# Changing a nanobody's interface with Hsp15

The target is heat shock protein Hsp15 from Rhodobacterales.

Target sequence: MARRAKKGGGTAAPNQNGSPDEDTDSPDSCRIDKWLFYTRFFKTRSLATEMITKGRLRINGQRQPKPGHAVRPGDTLTFPMAKETRVIRVGSIATRRGPAAEAQSHYTDLAPPPDATLSPLE

Starting nanobody, numbered sequentially along the chain: QVKLEESGGGLVQAGGSLRLSCAASERISDSYLVAWFRQAPGAEREFVAVIRLGSGSTYYADSVKGRFTISRDNAKVTVYLQMNNLKREDTAVYFCAVLSQVFSDDYGDLIAYWGQGTQVTVSS

Predicted structure:
Amino acid sequence: MARRAKKGGGTAAPNQNGSPDEDTDSPDSCRIDKWLFYTRFFKTRSLATEMITKGRLRINGQRQPKPGHAVRPGDTLTFPMAKETRVIRVGSIATRRGPAAEAQSHYTDLAPPPDATLSPLE
Amino acid sequence: QVKLEESGGGLVQAGGSLRLSCAASERISDSYLVAWFRQAPGAEREFVAVIRLGSGSTYYADSVKGRFTISRDNAKVTVYLQMNNLKREDTAVYFCAVLSQVFSDDYGDLIAYWGQGTQVTVSS
Repeated sequence: MARRAKKGGGTAAPNQNGSPDEDTDSPDSCRIDKWLFYTRFFKTRSLATEMITKGRLRINGQRQPKPGHAVRPGDTLTFPMAKETRVIRVGSIATRRGPAAEAQSHYTDLAPPPDATLSPLE
Repeated sequence: QVKLEESGGGLVQAGGSLRLSCAASERISDSYLVAWFRQAPGAEREFVAVIRLGSGSTYYADSVKGRFTISRDNAKVTVYLQMNNLKREDTAVYFCAVLSQVFSDDYGDLIAYWGQGTQVTVSS
């Protein structure tokens, strides 16, 4: 649903630029909780946020408990999932939660689960 | 509880080789990952290589592919990082980590056992 639909019907650029409380995603960074949701590692953004605030995420080997921390291409993420530890290199910044193939195009899995026939959501 | 000790660092000329060892105090479970990370002065710690102990599958950062090889002994007590064709950019403290997951579907914790690090210095 479009919020403030009247303020820029076909052009939203002025309000998207420089807003301090708005999403400030760029081609080279976004919030790590959004990225993990968009790339389908977590079914909801809240689940990603909870994992991060509980200190379960490491970025480049160091704990990062702030879900709004910016992630960038080249970062290595280490975090637990249901049955396996994931080690993920960020390739690009996802801008939406798309299909599984699109999600997978944004990262390299550096330690794929040993059960390679299993895909959680394919 | 696993305790880790890295060794094999030192000073080497560019183009040279070093072999790092990560010795565990006990056999490491087949389900665990063992990784090498490195940290240059003033930089963030970065991923280097990982091995899944059960399968022996290995994965590398792009910056070290073709030059570094991670391996394990058959007793799964020692993990190695063979570093060939070293460059000045490889200068860092190298840390090994055993990455284990506590199996809790709601609160799976990633427990990392870290060594103290071993210095690698590559001179021109």

All structures and effects here are computed rather than measured, and each outcome comes from comparing predicted interfaces.

## Round 1: Ala112Asp

Ala112Asp, in CDR3, is predicted to improve binding greatly. The alanine rests against the target's Arg58 but offers nothing to its positive charge. Aspartate adds a short, negatively charged side chain that forms a salt bridge with this arginine, which is the likely source of the gain. Nearby, the binder's Leu110 picks up contact with target Arg58 and loses it with Thr85. This variant becomes the parent, the design on which further changes are made.

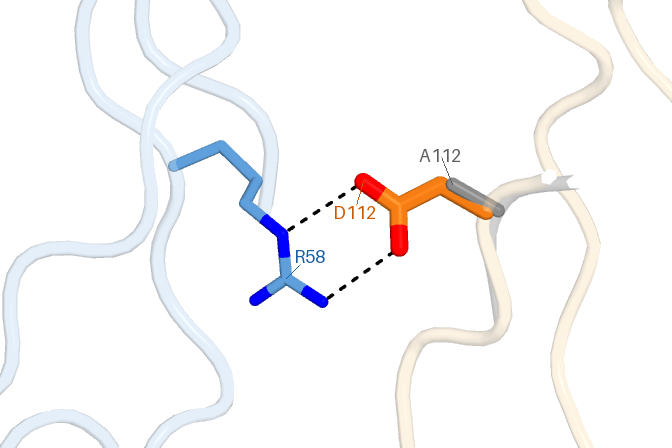
Ala112Asp beside target Arg58, with the old side chain in gray, the new one in orange and the target in blue. In every panel, a dashed line is a polar contact in that particular model; the text counts only contacts that most of the models share.

## Round 2: Val50Phe + Arg52Ile + Tyr107Ile + Gly108Ala

Val50Phe + Arg52Ile + Tyr107Ile + Gly108Ala comes out far behind in the prediction and is dropped. In the parent's CDR2, Val50 lies against target Leu110, while Arg52 forms a salt bridge with target Glu84 and hydrogen bonds to the backbone of Ala111 and Pro112. In CDR3, Tyr107 meets target Phe42 and Met81, and Gly108 grazes Arg56 and Pro80.

The variant cannot be placed reliably on the target. Isoleucine has no way to reproduce arginine's polar bonds, but any of the four changes could contribute.

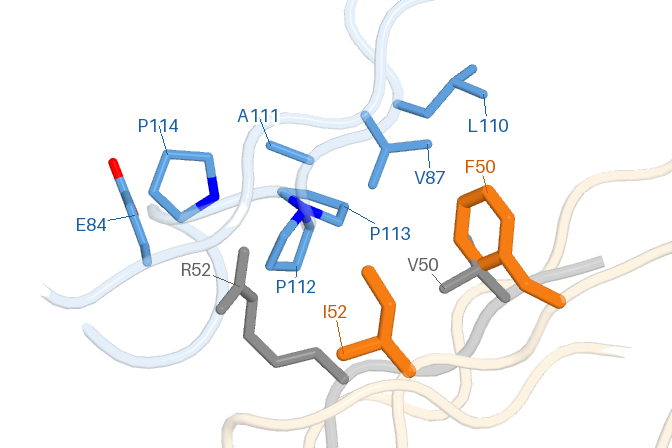
Arg52Ile and Val50Phe, with target residues including Glu84, Leu110, Ala111 and Pro112.

## Round 3: Tyr107Glu

On its own, Tyr107Glu is expected to hurt badly, so the parent stays. The tyrosine lies against the target's Phe42 and Met81, whereas the glutamate variant has no dependable binding arrangement. A negative charge may be costly beside these nonpolar residues, although there are no new contacts to confirm this.

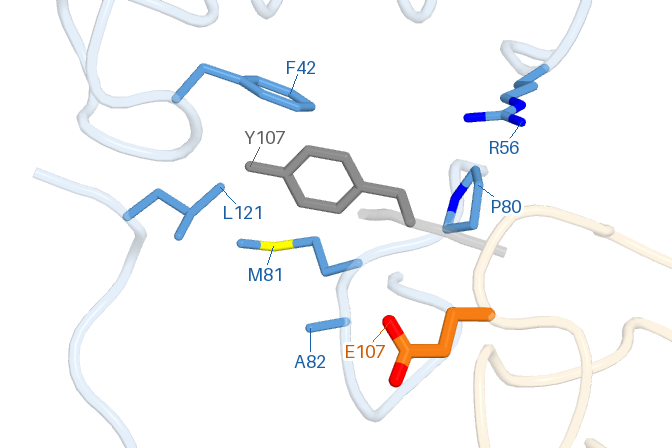
Tyr107Glu laid onto the parent's pose, near target Phe42, Arg56, Pro80 and Met81.

## Round 4: Val50Trp + Tyr59Val + Asp106Phe + Leu110Asp

Val50Trp + Tyr59Val + Asp106Phe + Leu110Asp underperforms severely in silico and is not kept. In the parent, Val50 touches target Leu110, Tyr59 covers the target's Leu110 to Pro112, and Asp106 just reaches target Ala82. The binder's own Leu110 nestles against target Arg58, Thr78 and Pro80.

The variant's placement is uncertain. Removing a broad aromatic ring and putting a charge into a closely fitted site are both plausible costs, but the effects cannot be separated.

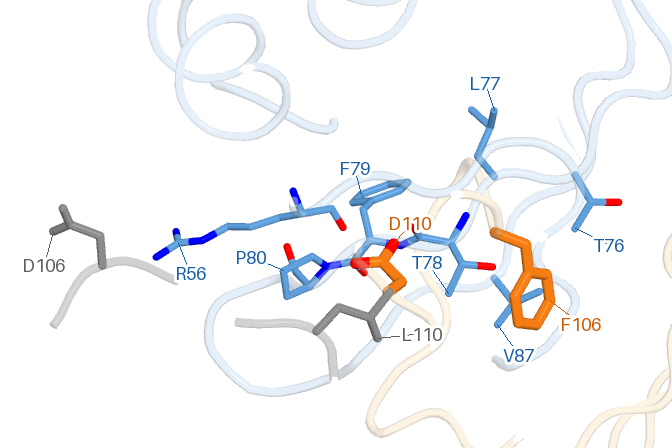
Leu110Asp and Asp106Phe laid onto the parent's pose, with target residues including Arg56, Thr78, Phe79 and Pro80.

## Round 5: Leu99Phe

Leu99Phe comes out ahead in the prediction. This CDR3 leucine only skims the target's Thr78, Thr85 and Val87, all on strands. Phenylalanine settles against Thr78, and the binder's Leu110 regains its contact with target Thr85. The larger ring probably fills space that leucine leaves open. The parent now carries Leu99Phe + Ala112Asp.

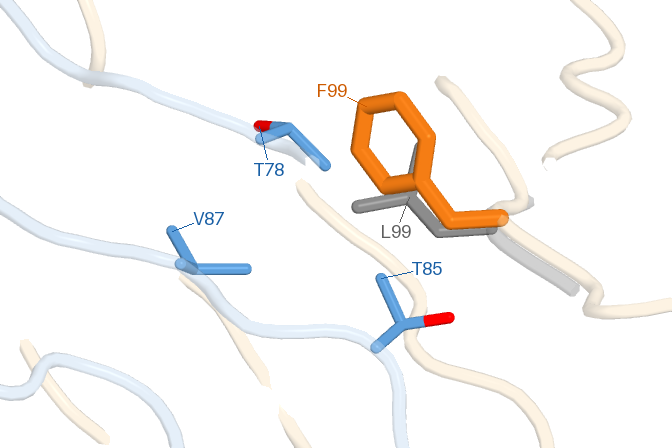
Leu99Phe with target Thr78, Thr85 and Val87.

## Round 6: Tyr107Leu

Tyr107Leu leaves predicted binding about the same and is not adopted. In the current parent's model, Tyr107 has different neighbors than before and only brushes target Leu47 and Arg56. Leucine keeps a faint contact with Arg56, which suggests that the aromatic ring adds little here.

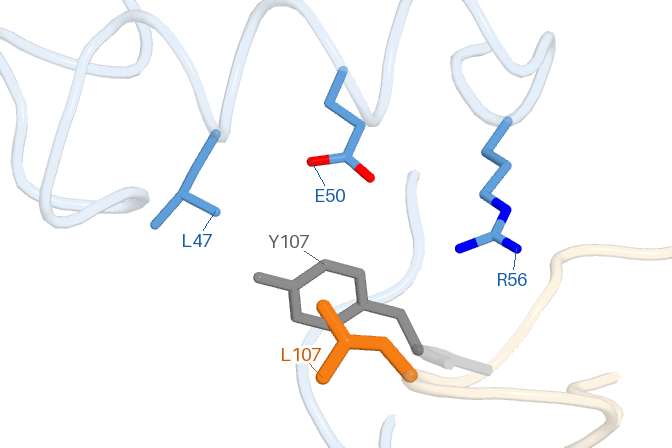
Tyr107Leu with target Leu47, Glu50 and Arg56.

## Round 7: Leu110Ala

Leu110Ala is predicted to impair binding sharply. The binder's leucine fits among target Arg58, Thr78, Pro80 and Thr85, and trimming it to a methyl group leaves no convincing model of the complex. Since this change stands alone and adds no charge, it points to a need for nonpolar bulk at this site. The parent keeps its leucine.

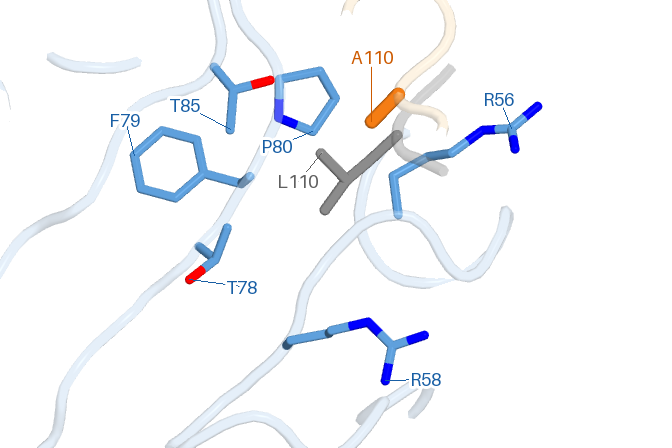
Leu110Ala with target residues including Arg58, Thr78, Pro80 and Thr85.

## Round 8: Arg52Met

With Arg52Met, the design falls far behind in the prediction, and arginine stays. In this parent, Arg52 hydrogen bonds to the backbone of target Ala111 and Pro112 and leans on Pro114. Methionine still touches those loop residues but makes no hydrogen bonds to them, and the binder's Tyr59 loses contact with Ala111. The exposed backbone seems to need a hydrogen bond donor, which a long nonpolar side chain cannot supply.

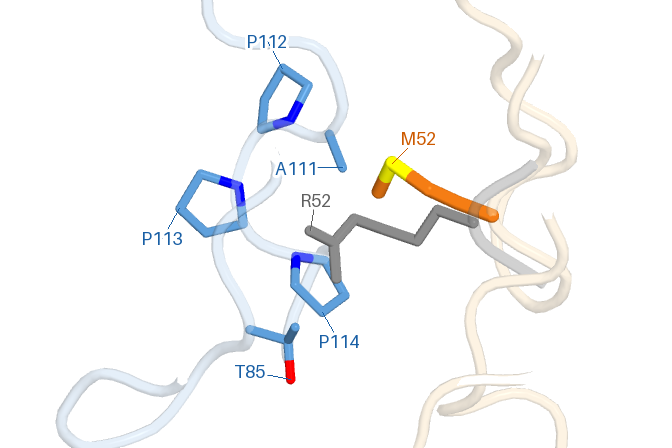
Arg52Met with target Thr85 and the stretch from Ala111 to Pro114.

## Round 9: Tyr107Gln

Tyr107Gln makes no appreciable difference in silico, so the parent is retained. Glutamine trades the tyrosine's glancing contacts with target Leu47 and Arg56 for a hydrogen bond to Arg56. A new hydrogen bond need not be a net gain, perhaps because both partners give up bonds to water to form it.

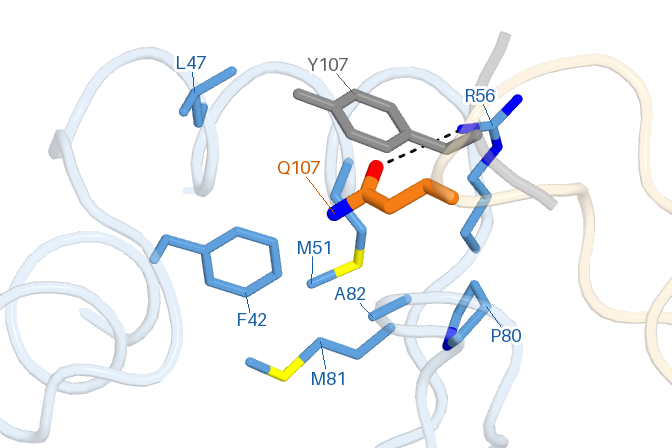
Tyr107Gln with target residues including Phe42, Leu47, Arg56 and Met81.

## Round 10: Tyr59Met + Ser100Ile + Leu110Trp + Asp112His

Tyr59Met + Ser100Ile + Leu110Trp + Asp112His is expected to hurt greatly and is set aside. No trustworthy pose emerges, so only the parent's contacts offer clues. Histidine removes the negative charge that pairs with target Arg58, tryptophan may be too large for the site by target Thr78 and Pro80, and methionine replaces the ring lying along target Leu110 to Pro112. The binder's Ser100 has only marginal contact, with target Thr85. The loss cannot be assigned to any one change.

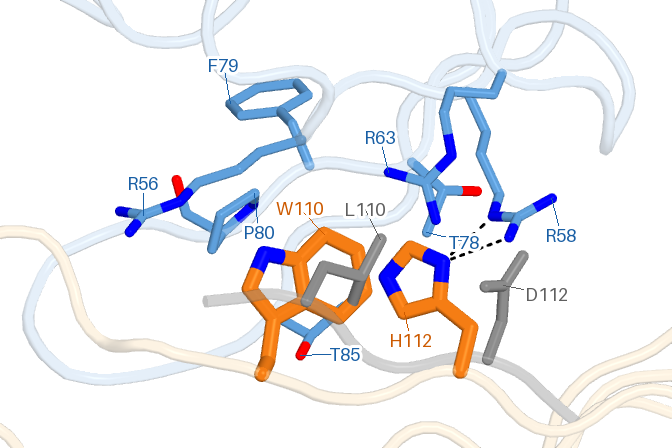
Leu110Trp and Asp112His, with target residues including Arg58, Thr78, Pro80 and Thr85.

## Round 11: Leu33Gln

Leu33Gln, in CDR1, underperforms by a wide margin in silico. Leucine sits against target Thr85 and Ala111, and with glutamine the nanobody finds no well-defined position. The two side chains are similar in size, so a polar amide may simply be a poor partner for the methyl groups of this patch. The parent is unchanged.

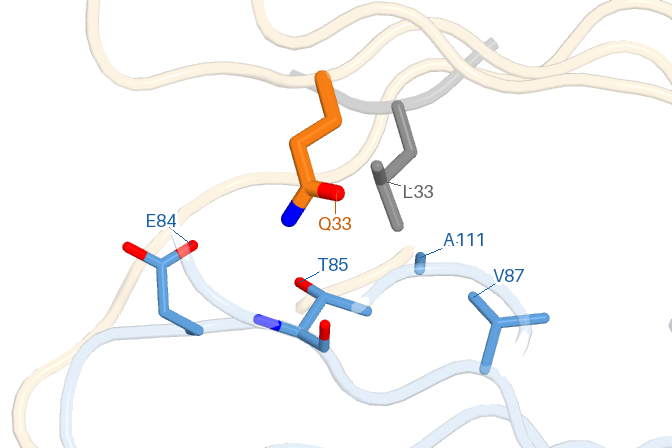
Leu33Gln with target Glu84, Thr85, Val87 and Ala111.

## Round 12: Val50Glu + Tyr107His + Leu110Pro + Asp112Asn

Val50Glu + Tyr107His + Leu110Pro + Asp112Asn is predicted to impair binding severely and is discarded. The nanobody docks differently. Where Val50 lightly touches target Leu110, Glu50 hydrogen bonds to target Thr44, Ser46 and the backbone of Arg45 and Ser46. None of the changed CDR3 residues holds a lasting contact, so the salt bridge to target Arg58 and the leucine's fit against Thr78 and Pro80 are gone. The new bonds apparently do not make up for those losses.

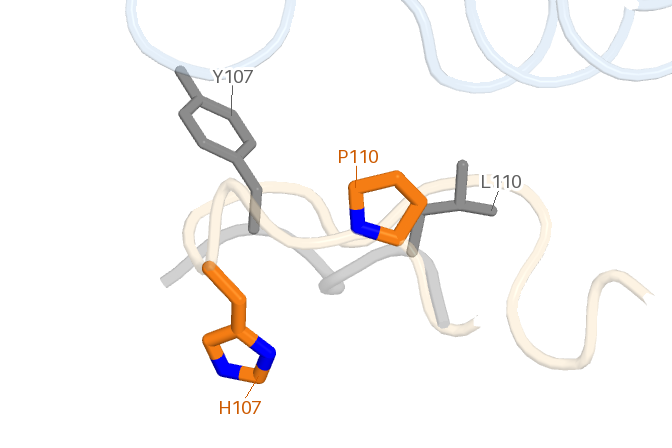
Leu110Pro and Tyr107His, with the parent laid onto the variant's pose.

## Round 13: Asp106Gly

Asp106Gly comes out about level with the parent in the prediction and is not carried forward. Neither residue keeps a consistent contact with the target, which probably explains why this CDR3 side chain can be removed with so little effect.

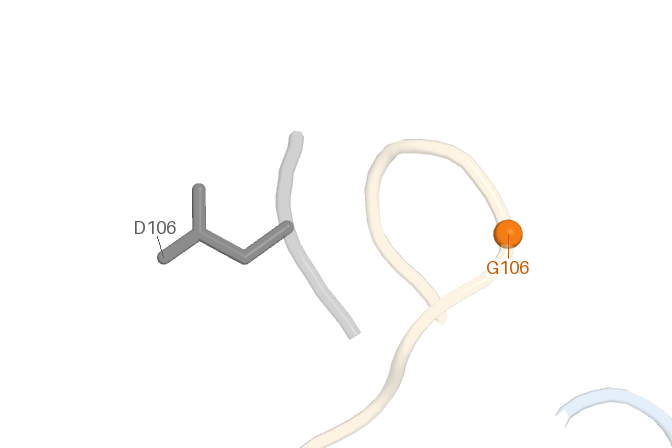
Asp106Gly, with the parent laid onto the variant's pose.

## Round 14: Tyr32Ala + Leu53Trp + Gln101Leu + Leu110Ile

Tyr32Ala + Leu53Trp + Gln101Leu + Leu110Ile outperforms the parent in silico and replaces it. Binder positions 32 and 53 have no persistent target contact before or after. At 101, leucine gives up glutamine's hydrogen bonds to target Met81 and Thr85, stays against Pro80, and reaches Lys83 and Glu84.

The binder's Ile110 keeps the leucine's contacts, adds target Phe79 and makes a backbone hydrogen bond to Arg58. Its neighbor Asp109 gains contact with target Arg56. A closer fit of CDR3 is a reasonable explanation, though none of these changes is tested alone.

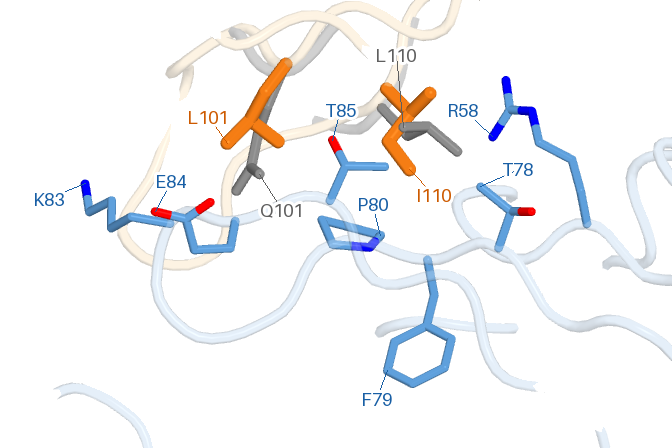
Leu110Ile and Gln101Leu, with target residues including Arg58, Phe79, Pro80, Lys83 and Glu84.

## Round 15: Leu33Ile

Leu33Ile comes out behind in the prediction, so leucine remains. Isoleucine holds on to target Thr85 but loses Ala111, and a new contact between binder Phe99 and target Arg58 does not appear to compensate. Isoleucine is just as nonpolar but branches closer to the backbone, so shape seems to matter here as well as polarity.

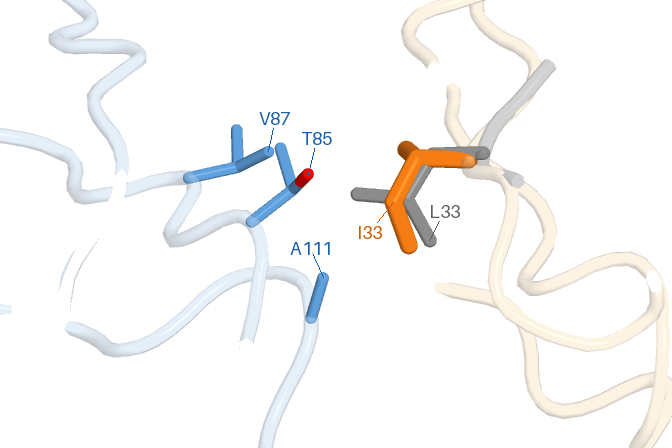
Leu33Ile with target Thr85, Val87 and Ala111.

## The resulting design

The best design is the one from round 14, carrying Tyr32Ala + Leu53Trp + Leu99Phe + Gln101Leu + Leu110Ile + Ala112Asp. It comes out far ahead of the starting nanobody in the prediction, and its interface is modelled with confidence.

Final sequence: QVKLEESGGGLVQAGGSLRLSCAASERISDSALVAWFRQAPGAEREFVAVIRWGSGSTYYADSVKGRFTISRDNAKVTVYLQMNNLKREDTAVYFCAVFSLVFSDDYGDIIDYWGQGTQVTVSS

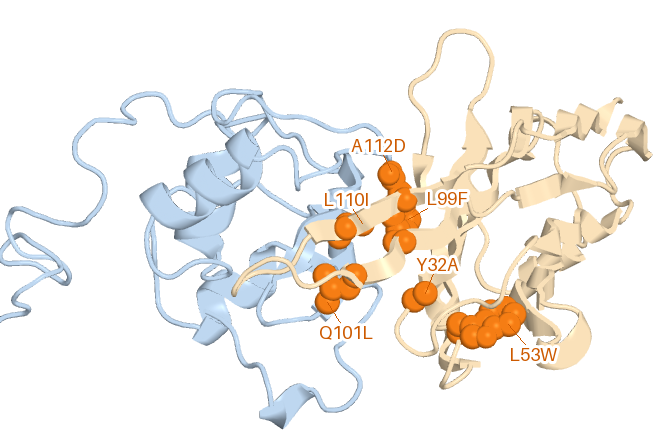
The final complex, with the target in pale blue, the binder in pale orange and the side chains that differ from the start as orange spheres.

## What this target wants from a binder

The predictions favor nonpolar contact over the target's strands, with charged partners around it. On the binder, that means aspartate at 112 for target Arg58, phenylalanine at 99 for Thr78, and isoleucine or leucine at 110 for the patch around Thr78 and Pro80. Leucine at 33 spans target Thr85 and Ala111, while arginine at 52 donates hydrogen bonds to the backbone of target Ala111 and Pro112. Leucine at 101 is supported only as part of a combination.

The final model also places binder Tyr59 along target Leu110 to Pro112, and pairs binder Asp62 with target Arg89 and binder Asp105 with target Lys54 and Arg56. The framework's Phe37, Glu44, Phe47 and Trp114 add further contact. None of these is tested individually.

The predictions disfavor alanine at binder position 110, methionine at 52, and glutamine or isoleucine at 33. Every combination that replaces Val50, Tyr59 or Asp112 also falls far behind, though the cause is not isolated. There is more freedom at 106, which accepts glycine, and at 107, which accepts leucine or glutamine, although glutamate there is expected to hurt badly.